The target is the archaeal large ribosomal subunit protein uL5.

Target sequence: MREIRVGKASLNIGVGMGGKKLSKAEGVLEEIVDQEPVRTYAKRTNKDFEITQGTPVGCKVTLRGEKAVSVLDRLLKAVGREINESSIDRNGNFSFGVDEHIEISGMEYNPEIGIYGLDVSVSLVRPGFRIKNRRRNPSKIPESHQIDKSETIQFLEENFSVEVV

Starting binder: SKHRAYNQAKKIARKQHNEEDNAEKYLYALQGIELLKEKKSKLTEQKKEVVRKYAQGWVKYSKDEYIKSAMRAFLKILNQ

Predicted structure:
């Protein structure tokens, strides 16, 4: 009846600076997902690293729908289809990192561009669904759409062949 | 162990060529090739693919013929 699906997948590359390195990171991320990333900015001044508030420090992209599923499958393959149980929360969210972008299928190593790691965050959803033949009743308790940890694990195992460790 | 062979192969594939002594770089590559011959069967295909991508990148993009030659030899061993 109500099936769990990927709500969104967010990919982030943090480089801690702007300039040429950030431009290379943006190119890498765009090549992975075929979608233009947006820059991320420092929200606080950090004097130890000479970063002022508003300095670009990384880039990210948020994926939904079929693209999110296909990219997520490539990313899970790149990490050996293993996810730590500790990286799965009680609300249908999980995360993992790809240490080197060239671990992703289809990516080449170019020494002039270098190596970039990604942080991947995924949110699952259970779409709202009402039984079609029910009448509206003001005393009816609202539905809960929360996805627990065991459901998230089952989803990963069944849909992405992931081993939760 | 498998992790030592993988790390050695990765270090060789990543080695920068901005040092002035290319003979030392070539000796490192030869040592890594010998170690890889001994340990190649212990690497997973996923780890072999990453190391292959590093070596291929140097062959494609480097202007240093010593590095390219070492990486081509490395690929020959890795692809056997």
């Amino acid at each position: 009846m109500r099936e769990i699906r990927v709500g969104k997948a967010s990919l982030n590359i943090g480089v801690g600076m702007g300039g040429k390195k950030l431009s290379k990171a943006e190119g890498v991320l765009e090549e992975i997902v075929d979608q233009e990333p947006v820059r991320t900015y420092a929200k606080r001044t950090n004097k130890d690293f000479e970063i002022t508030q508003g300095t670009p420090v990384g880039c990210k992209v948020t994926l939904r729908g079929e693209k999110a599923v296909s990219v997520l499958d490539r990313l899970l393959k790149a990490v050996g289809r293993e996810i730590n149980e500790s990286s799965i929360d009680r609300n249908g969210n999980f995360s993992f990192g790809v240490d080197e972008h060239i671990e992703i299928s289809g990516m080449e190593y170019n020494p002039e561009i270098g190596i970039y790691g990604l942080d991947v965050s995924v949110s699952l959803v259970r779409p709202g669904f009402r039984i079609k033949n029910r009448r509206r009743n003001p005393s009816k308790i609202p539905e809960s759409h929360q996805i627990d940890k065991s459901e998230t694990i089952q989803f990963l195992e069944e849909n992405f062949s992931v081993e939760v460790v | 162990s498998k992790h030592r062979a993988y790390n050695q192969a990765k270090k060789i594939a990543r080695k920068q060529h901005n040092e002035e002594d290319n003979a030392e770089k070539y000796l490192y590559a030869l040592q890594g090739i010998e170690l890889l011959k001994e340990k190649k069967s212990k690497l997973t295909e996923q780890k072999k693919e990453v190391v292959r991508k590093y070596a291929q990148g140097w062959v494609k993009y480097s202007k240093d013929e010593y590095i390219k030659s070492a990486m081509r030899a490395f690929l020959k061993i890795l692809n056997q």

All structures and binding outcomes described here come from computation, and none has been measured.

## Round 1: G57Q

Q: Gly57, in the binder's third helix, only grazes the target's Tyr109 and Pro111. Is the G57Q variant predicted to bind the target worse?

A: Yes, far worse, and the starting design is kept. The variant cannot be placed on the target with confidence. Glycine probably lets the helix lie close to this target loop, leaving no room for glutamine.

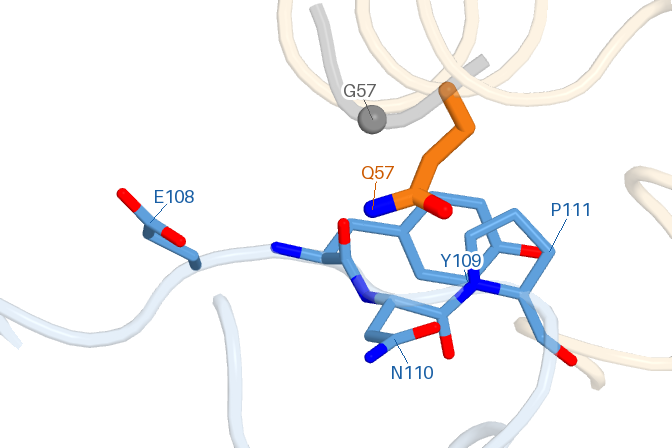
G57Q overlaid on the earlier pose, with the old residue in gray, the new one in orange and target residues Glu108 to Pro111 in blue. These views use one predicted model apiece and draw its polar contacts as dashes; the text goes by what most predictions agree on, which may be fewer bonds.

## Round 2: K10H and K53V

Q: The binder's Lys10, in helix 1, forms a salt bridge with target Glu100. Its Lys53, in helix 3, hydrogen-bonds to the target backbone at Ile102, Ile104 and Met107 and rests against Ile102. How would you rate K10H with K53V as a change to predicted binding?

A: Harmful, most likely. His10 has no stable contact, and Val53 leans on target Glu108. The binder shifts, gaining contacts elsewhere but losing the hydrogen bond from its Tyr54 to target Glu100. Valine cannot replace lysine's hydrogen bonds, a plausible cause, though this round does not separate the edits.

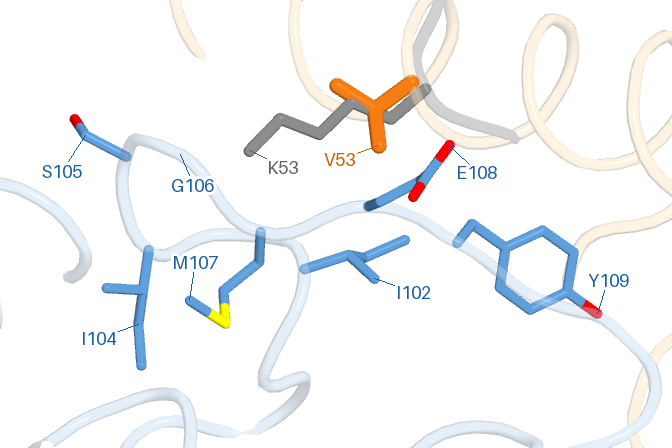
K53V beside target Ile102 and the stretch from Ile104 to Tyr109.

## Round 3: H17E

Q: His17, in binder helix 1, has no lasting contact with the target. Hypothetically, would H17E make binding worse or better?

A: Neither, by prediction, so the edit is not kept. Glu17 gains a hydrogen bond to target Tyr109, but the cost of drawing a charged group out of water may cancel the benefit.

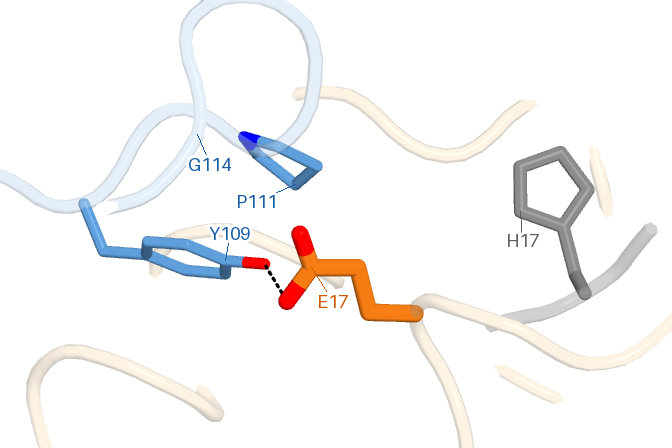
H17E with target Tyr109, Pro111 and Gly114, the old binder overlaid on the new pose.

## Round 4: K60Y

Q: Lys60, in binder helix 3, makes a salt bridge with target Glu108. Should we expect the K60Y variant to bind worse?

A: Yes, the prediction is far worse, with no reliable binding pose. Tyrosine removes the positive charge facing Glu108, and its bulky ring may also fit poorly here.

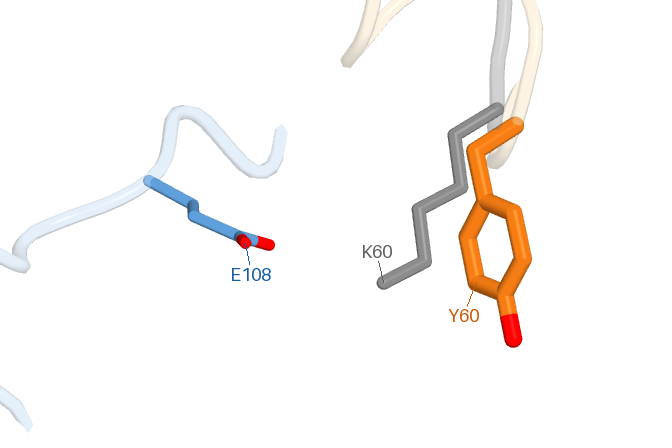
K60Y next to target Glu108.

## Round 5: Y61F

Q: Tyr61, in binder helix 3, lies against the target's Asn110 and Pro111. How does Y61F rate as a change to modelled binding?

A: Neutral, most likely, and tyrosine stays. Phe61 touches the same target residues, which suggests that the ring does the work and the hydroxyl is dispensable in this design.

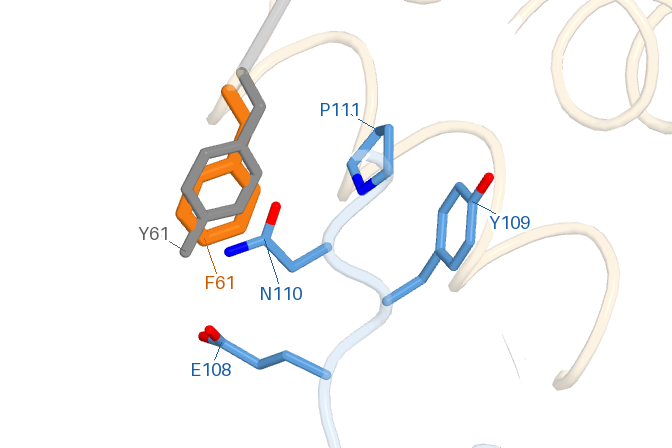
Y61F alongside target residues Glu108 to Pro111.

## Round 6: Y61K

Q: Y61K replaces that same binder ring, which covers target Asn110 and Pro111, with lysine. Is this variant predicted to bind worse?

A: Yes, far worse, and no trustworthy pose emerges. Taken with the phenylalanine result, this suggests that the target's proline suits a flat aromatic face much better than a flexible, charged chain.

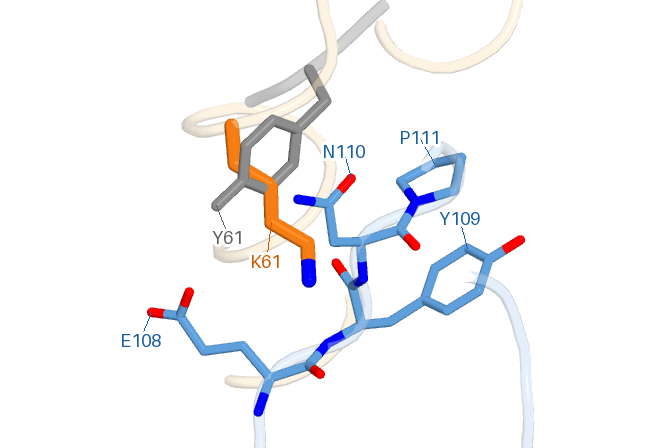
Y61K overlaid on the earlier pose, near target residues Glu108 to Pro111.

## Round 7: Q46E and K53E

Q: In binder helix 3, Gln46 hydrogen-bonds to the target backbone at Ala78, as Lys53 does at Ile102, Ile104 and Met107. Would Q46E with K53E make predicted binding worse or better?

A: Far worse, leaving the binder's placement uncertain. Backbone carbonyls need hydrogen-bond donors, and charged glutamate is not one. The added negative charge may also repel the target's nearby glutamates. Neither edit can be blamed alone.

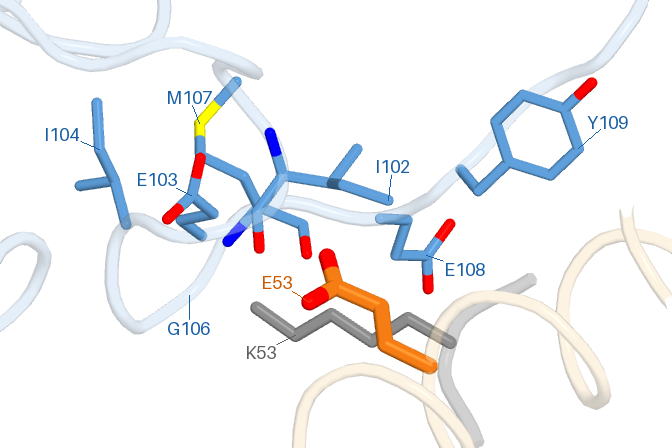
K53E overlaid on the earlier pose, among target residues including Ile102, Glu103, Ile104 and Met107.

## Round 8: K10N

Q: The binder's Lys10 pairs its charge with target Glu100. Is the K10N variant expected to bind worse?

A: No, about equally in the prediction, and lysine stays. Asn10 makes no stable contact, so this salt bridge seems expendable, perhaps because binder Arg14 also pairs with Glu100. That makes K53V the likelier cause of the loss in round 2.

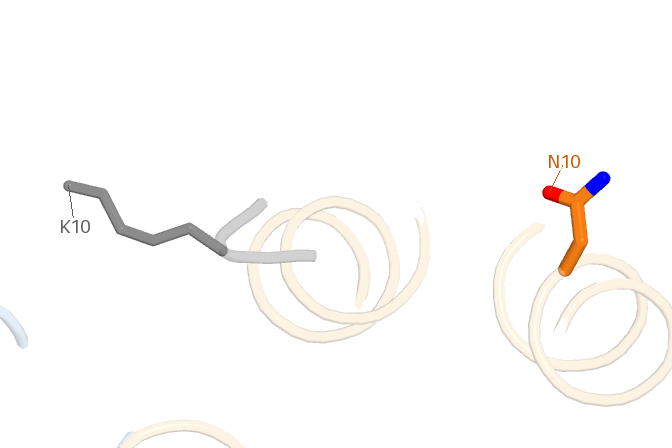
K10N, the old binder overlaid on the new pose, with no target residue near enough to draw.

## Round 9: K60I

Q: K60I puts a branched, nonpolar side chain in place of the binder lysine that pairs with target Glu108. How would you rate its effect on predicted binding?

A: Harmful, most likely. Ile60 has no lasting contact with the target. Unlike the salt bridge at binder position 10, this one appears to matter.

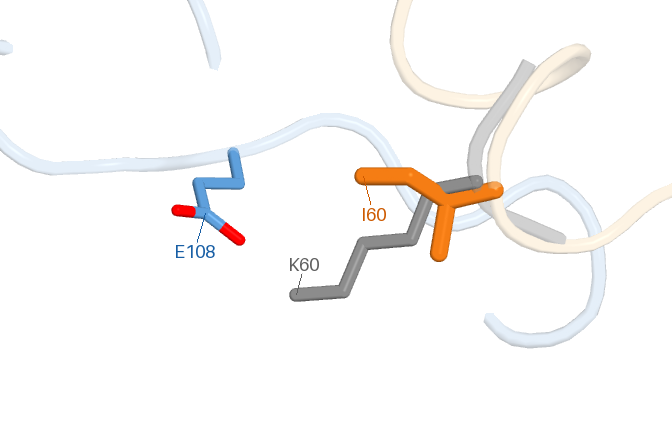
K60I next to target Glu108.

## Round 10: K60R

Q: K60R swaps the same binder lysine, the partner of target Glu108, for another positive residue. Hypothetically, would binding be worse or better?

A: Worse, as computed, so Lys60 stays. Arg60 still forms the salt bridge, and the contacts therefore do not explain the loss. Lysine's reach or smaller charged tip may fit better.

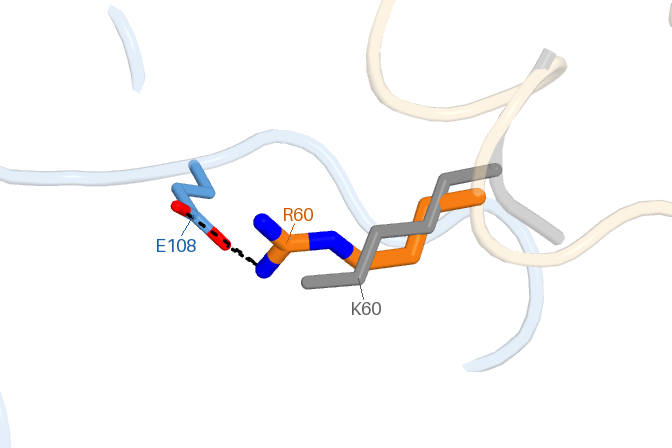
K60R next to target Glu108.

## Round 11: K53F and K60Y

Q: The binder's Lys53 bonds to the target backbone at Ile102, Ile104 and Met107, while its Lys60 pairs with target Glu108. Is a variant with both K53F and K60Y predicted to bind worse?

A: Yes, far worse, with no dependable pose. Neither ring supplies lysine's charged amino group. K60Y alone already fares far worse, however, so we learn little about K53F itself.

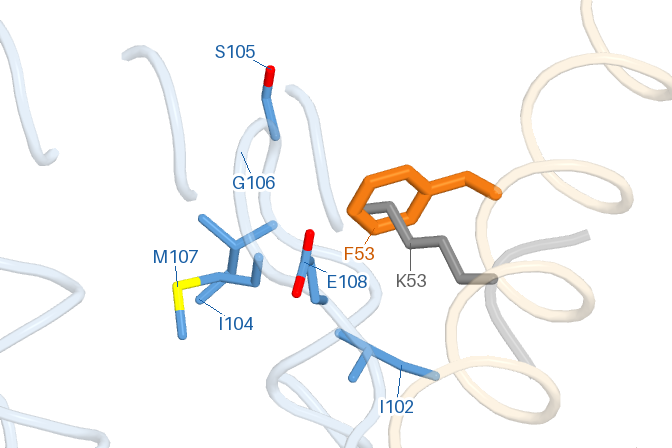
K53F overlaid on the earlier pose, with target Ile102 and Ile104 to Glu108.

## Round 12: A23E

Q: Ala23, in binder helix 2, makes no consistent contact with the target. How does A23E rate as a change to modelled binding?

A: Beneficial, most likely, and this variant becomes the best design so far. Glu23 makes no consistent contact either, so the interface offers no explanation. An effect on the binder's own fold is possible.

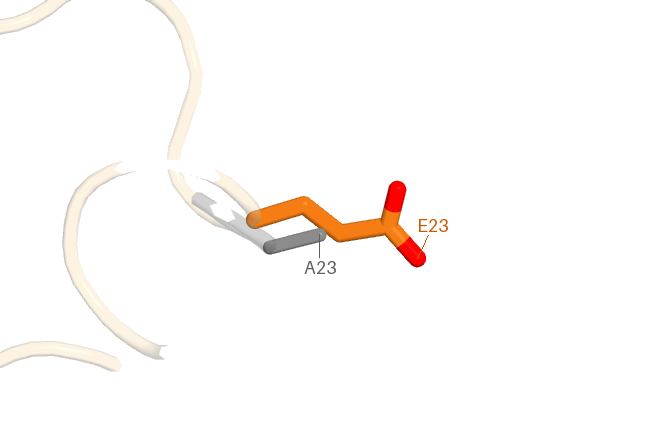
A23E, with no target residue close enough to show.

## Round 13: Y54H

Q: Tyr54, in binder helix 3, hydrogen-bonds to target Glu100 and nestles against target Ile102, Tyr109 and Ile115. Would adding Y54H to the A23E design make predicted binding worse or better?

A: Worse, and tyrosine is retained. His54 keeps the same partners, and binder Lys10 and Val50 even gain packing against target Glu100 and Glu103, respectively. The contacts alone do not account for the drop. Perhaps the smaller, more polar ring fills this hydrophobic patch less well.

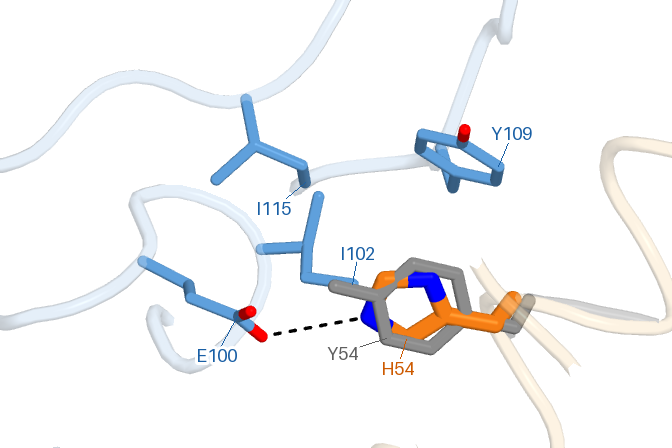
Y54H among target Glu100, Ile102, Tyr109 and Ile115.

## Round 14: A13K

Q: Ala13, in binder helix 1, has no regular partner on the target. Is the A13K variant expected to bind worse than the best design so far?

A: Yes, it is predicted to be worse and is dropped. Lys13 finds no partner, and neighboring Arg14 loses its salt bridge to target Glu100. The extra positive charge may push the arginine out of position.

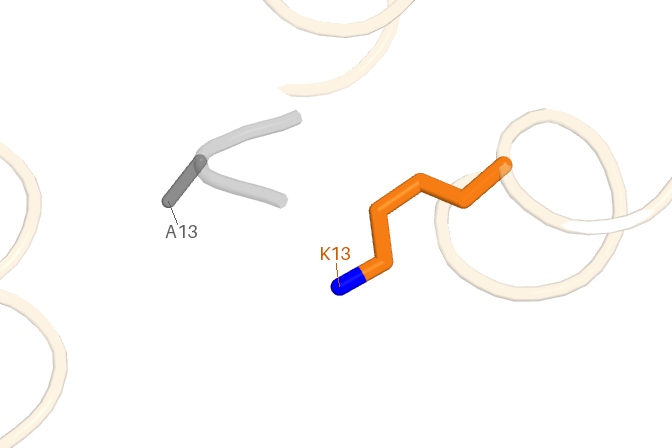
A13K, the old binder overlaid on the new pose, with no target residue in drawing range.

## Round 15: A9F

Q: Ala9, also in binder helix 1, lacks a stable target contact. How would you rate A9F for predicted binding?

A: Strongly beneficial, most likely, and it joins A23E in the best design so far. Phe9 makes no stable target contact itself, but other binder residues rearrange theirs. Tyr6 gains a hydrogen bond to target Glu100, and His17 gains one to target Tyr109. Binder Lys10 trades its salt bridge with Glu100 for packing, while binder Tyr54 loses its bond to Glu100 and its contact with target Ile102. The large ring may act indirectly, adjusting how helix 1 sits.

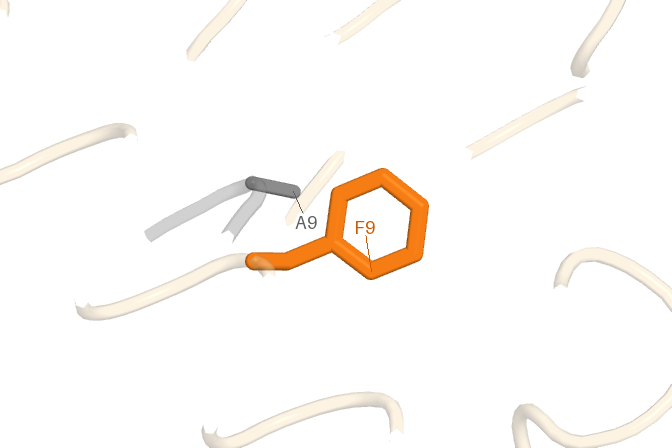
A9F, the old binder overlaid on the new pose, with no target residue near enough to draw.

## Round 16: H17E and Q46M

Q: The binder's His17 now hydrogen-bonds to target Tyr109 and touches Pro111, and its Gln46 bonds to the target backbone at Lys77. Would H17E with Q46M make modelled binding worse or better?

A: Better, and both edits are carried forward. Glu17 keeps the hydrogen bond and lies against target Tyr109 and Gly114, while Met46 gives up the backbone bond and settles against target Gly80. Closer packing at either site may help. H17E alone is neutral in round 3, but that design lacks A9F and A23E, so neither edit can take the credit here.

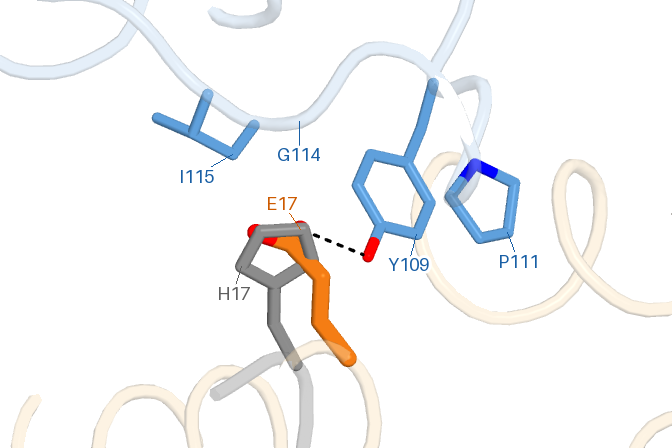
H17E with target Tyr109, Pro111, Gly114 and Ile115.

## Round 17: G57V

Q: The binder's Gly57 still only brushes target Tyr109 and Pro111. Is the G57V variant predicted to bind worse than the best design so far?

A: Yes, far worse, with no convincing pose, so glycine stays. Polar glutamine and nonpolar valine both fare badly here, which points to a lack of space.

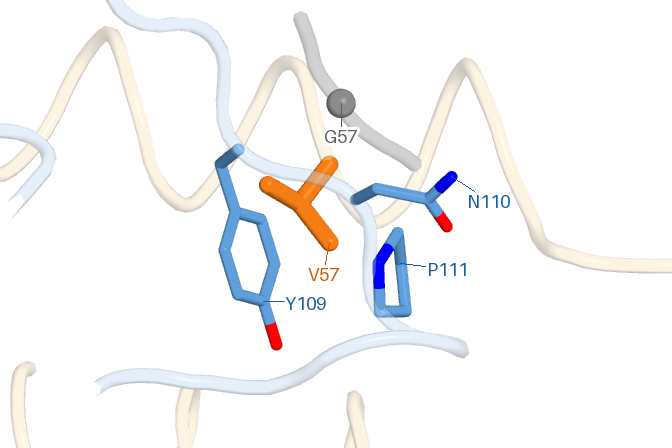
G57V overlaid on the earlier pose, beside target Tyr109, Asn110 and Pro111.

## What the predictions favor

The best design overall comes from round 16. It carries A9F, H17E, A23E and Q46M, has a confidently modelled interface, and is predicted to bind far better than the starting design.

Final binder: SKHRAYNQFKKIARKQENEEDNEEKYLYALQGIELLKEKKSKLTEMKKEVVRKYAQGWVKYSKDEYIKSAMRAFLKILNQ

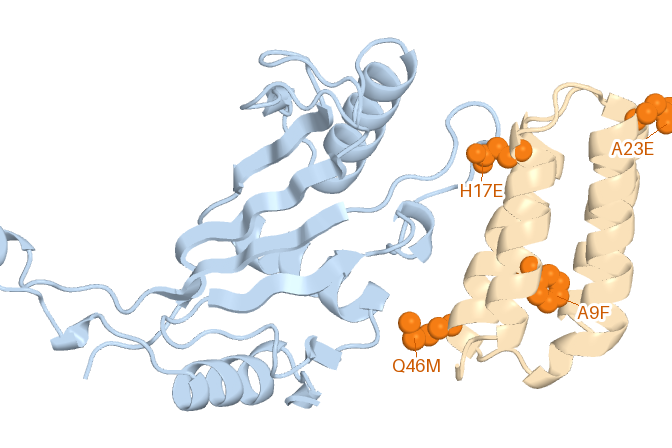
The final complex, with the target in pale blue, the binder in pale orange and the side chains changed by A9F, H17E, A23E and Q46M as orange spheres.

The predictions favor a binder whose third helix lies close along the target from Glu100 to Ile115. That helix works best with a lysine at 53 to donate hydrogen bonds to the target backbone, a glycine at 57 to leave room, and a lysine at 60 to pair with target Glu108. Aromatic rings cover the nonpolar surface. Binder Tyr54 meets target Ile102, Tyr109 and Ile115 in the final model and again bonds to Glu100. Binder Trp58, never edited, rests on target Tyr109 and Pro111, and either tyrosine or phenylalanine serves at 61.

Around this core, the favored design has Tyr6 and Arg14 engaging target Glu100, Lys47 pairing with target Glu103, and the jointly introduced Glu17 and Met46 meeting target Tyr109 and Gly80. Binder Phe9 and Glu23 improve predicted binding without steadily touching the target, so positions outside the interface deserve attention too.

On the binder, the predictions argue against added bulk at 57, histidine at 54, lysine at 13 or 61, and replacing Lys60, even with arginine. They also favor keeping Lys53, although its replacements are tested only alongside other edits.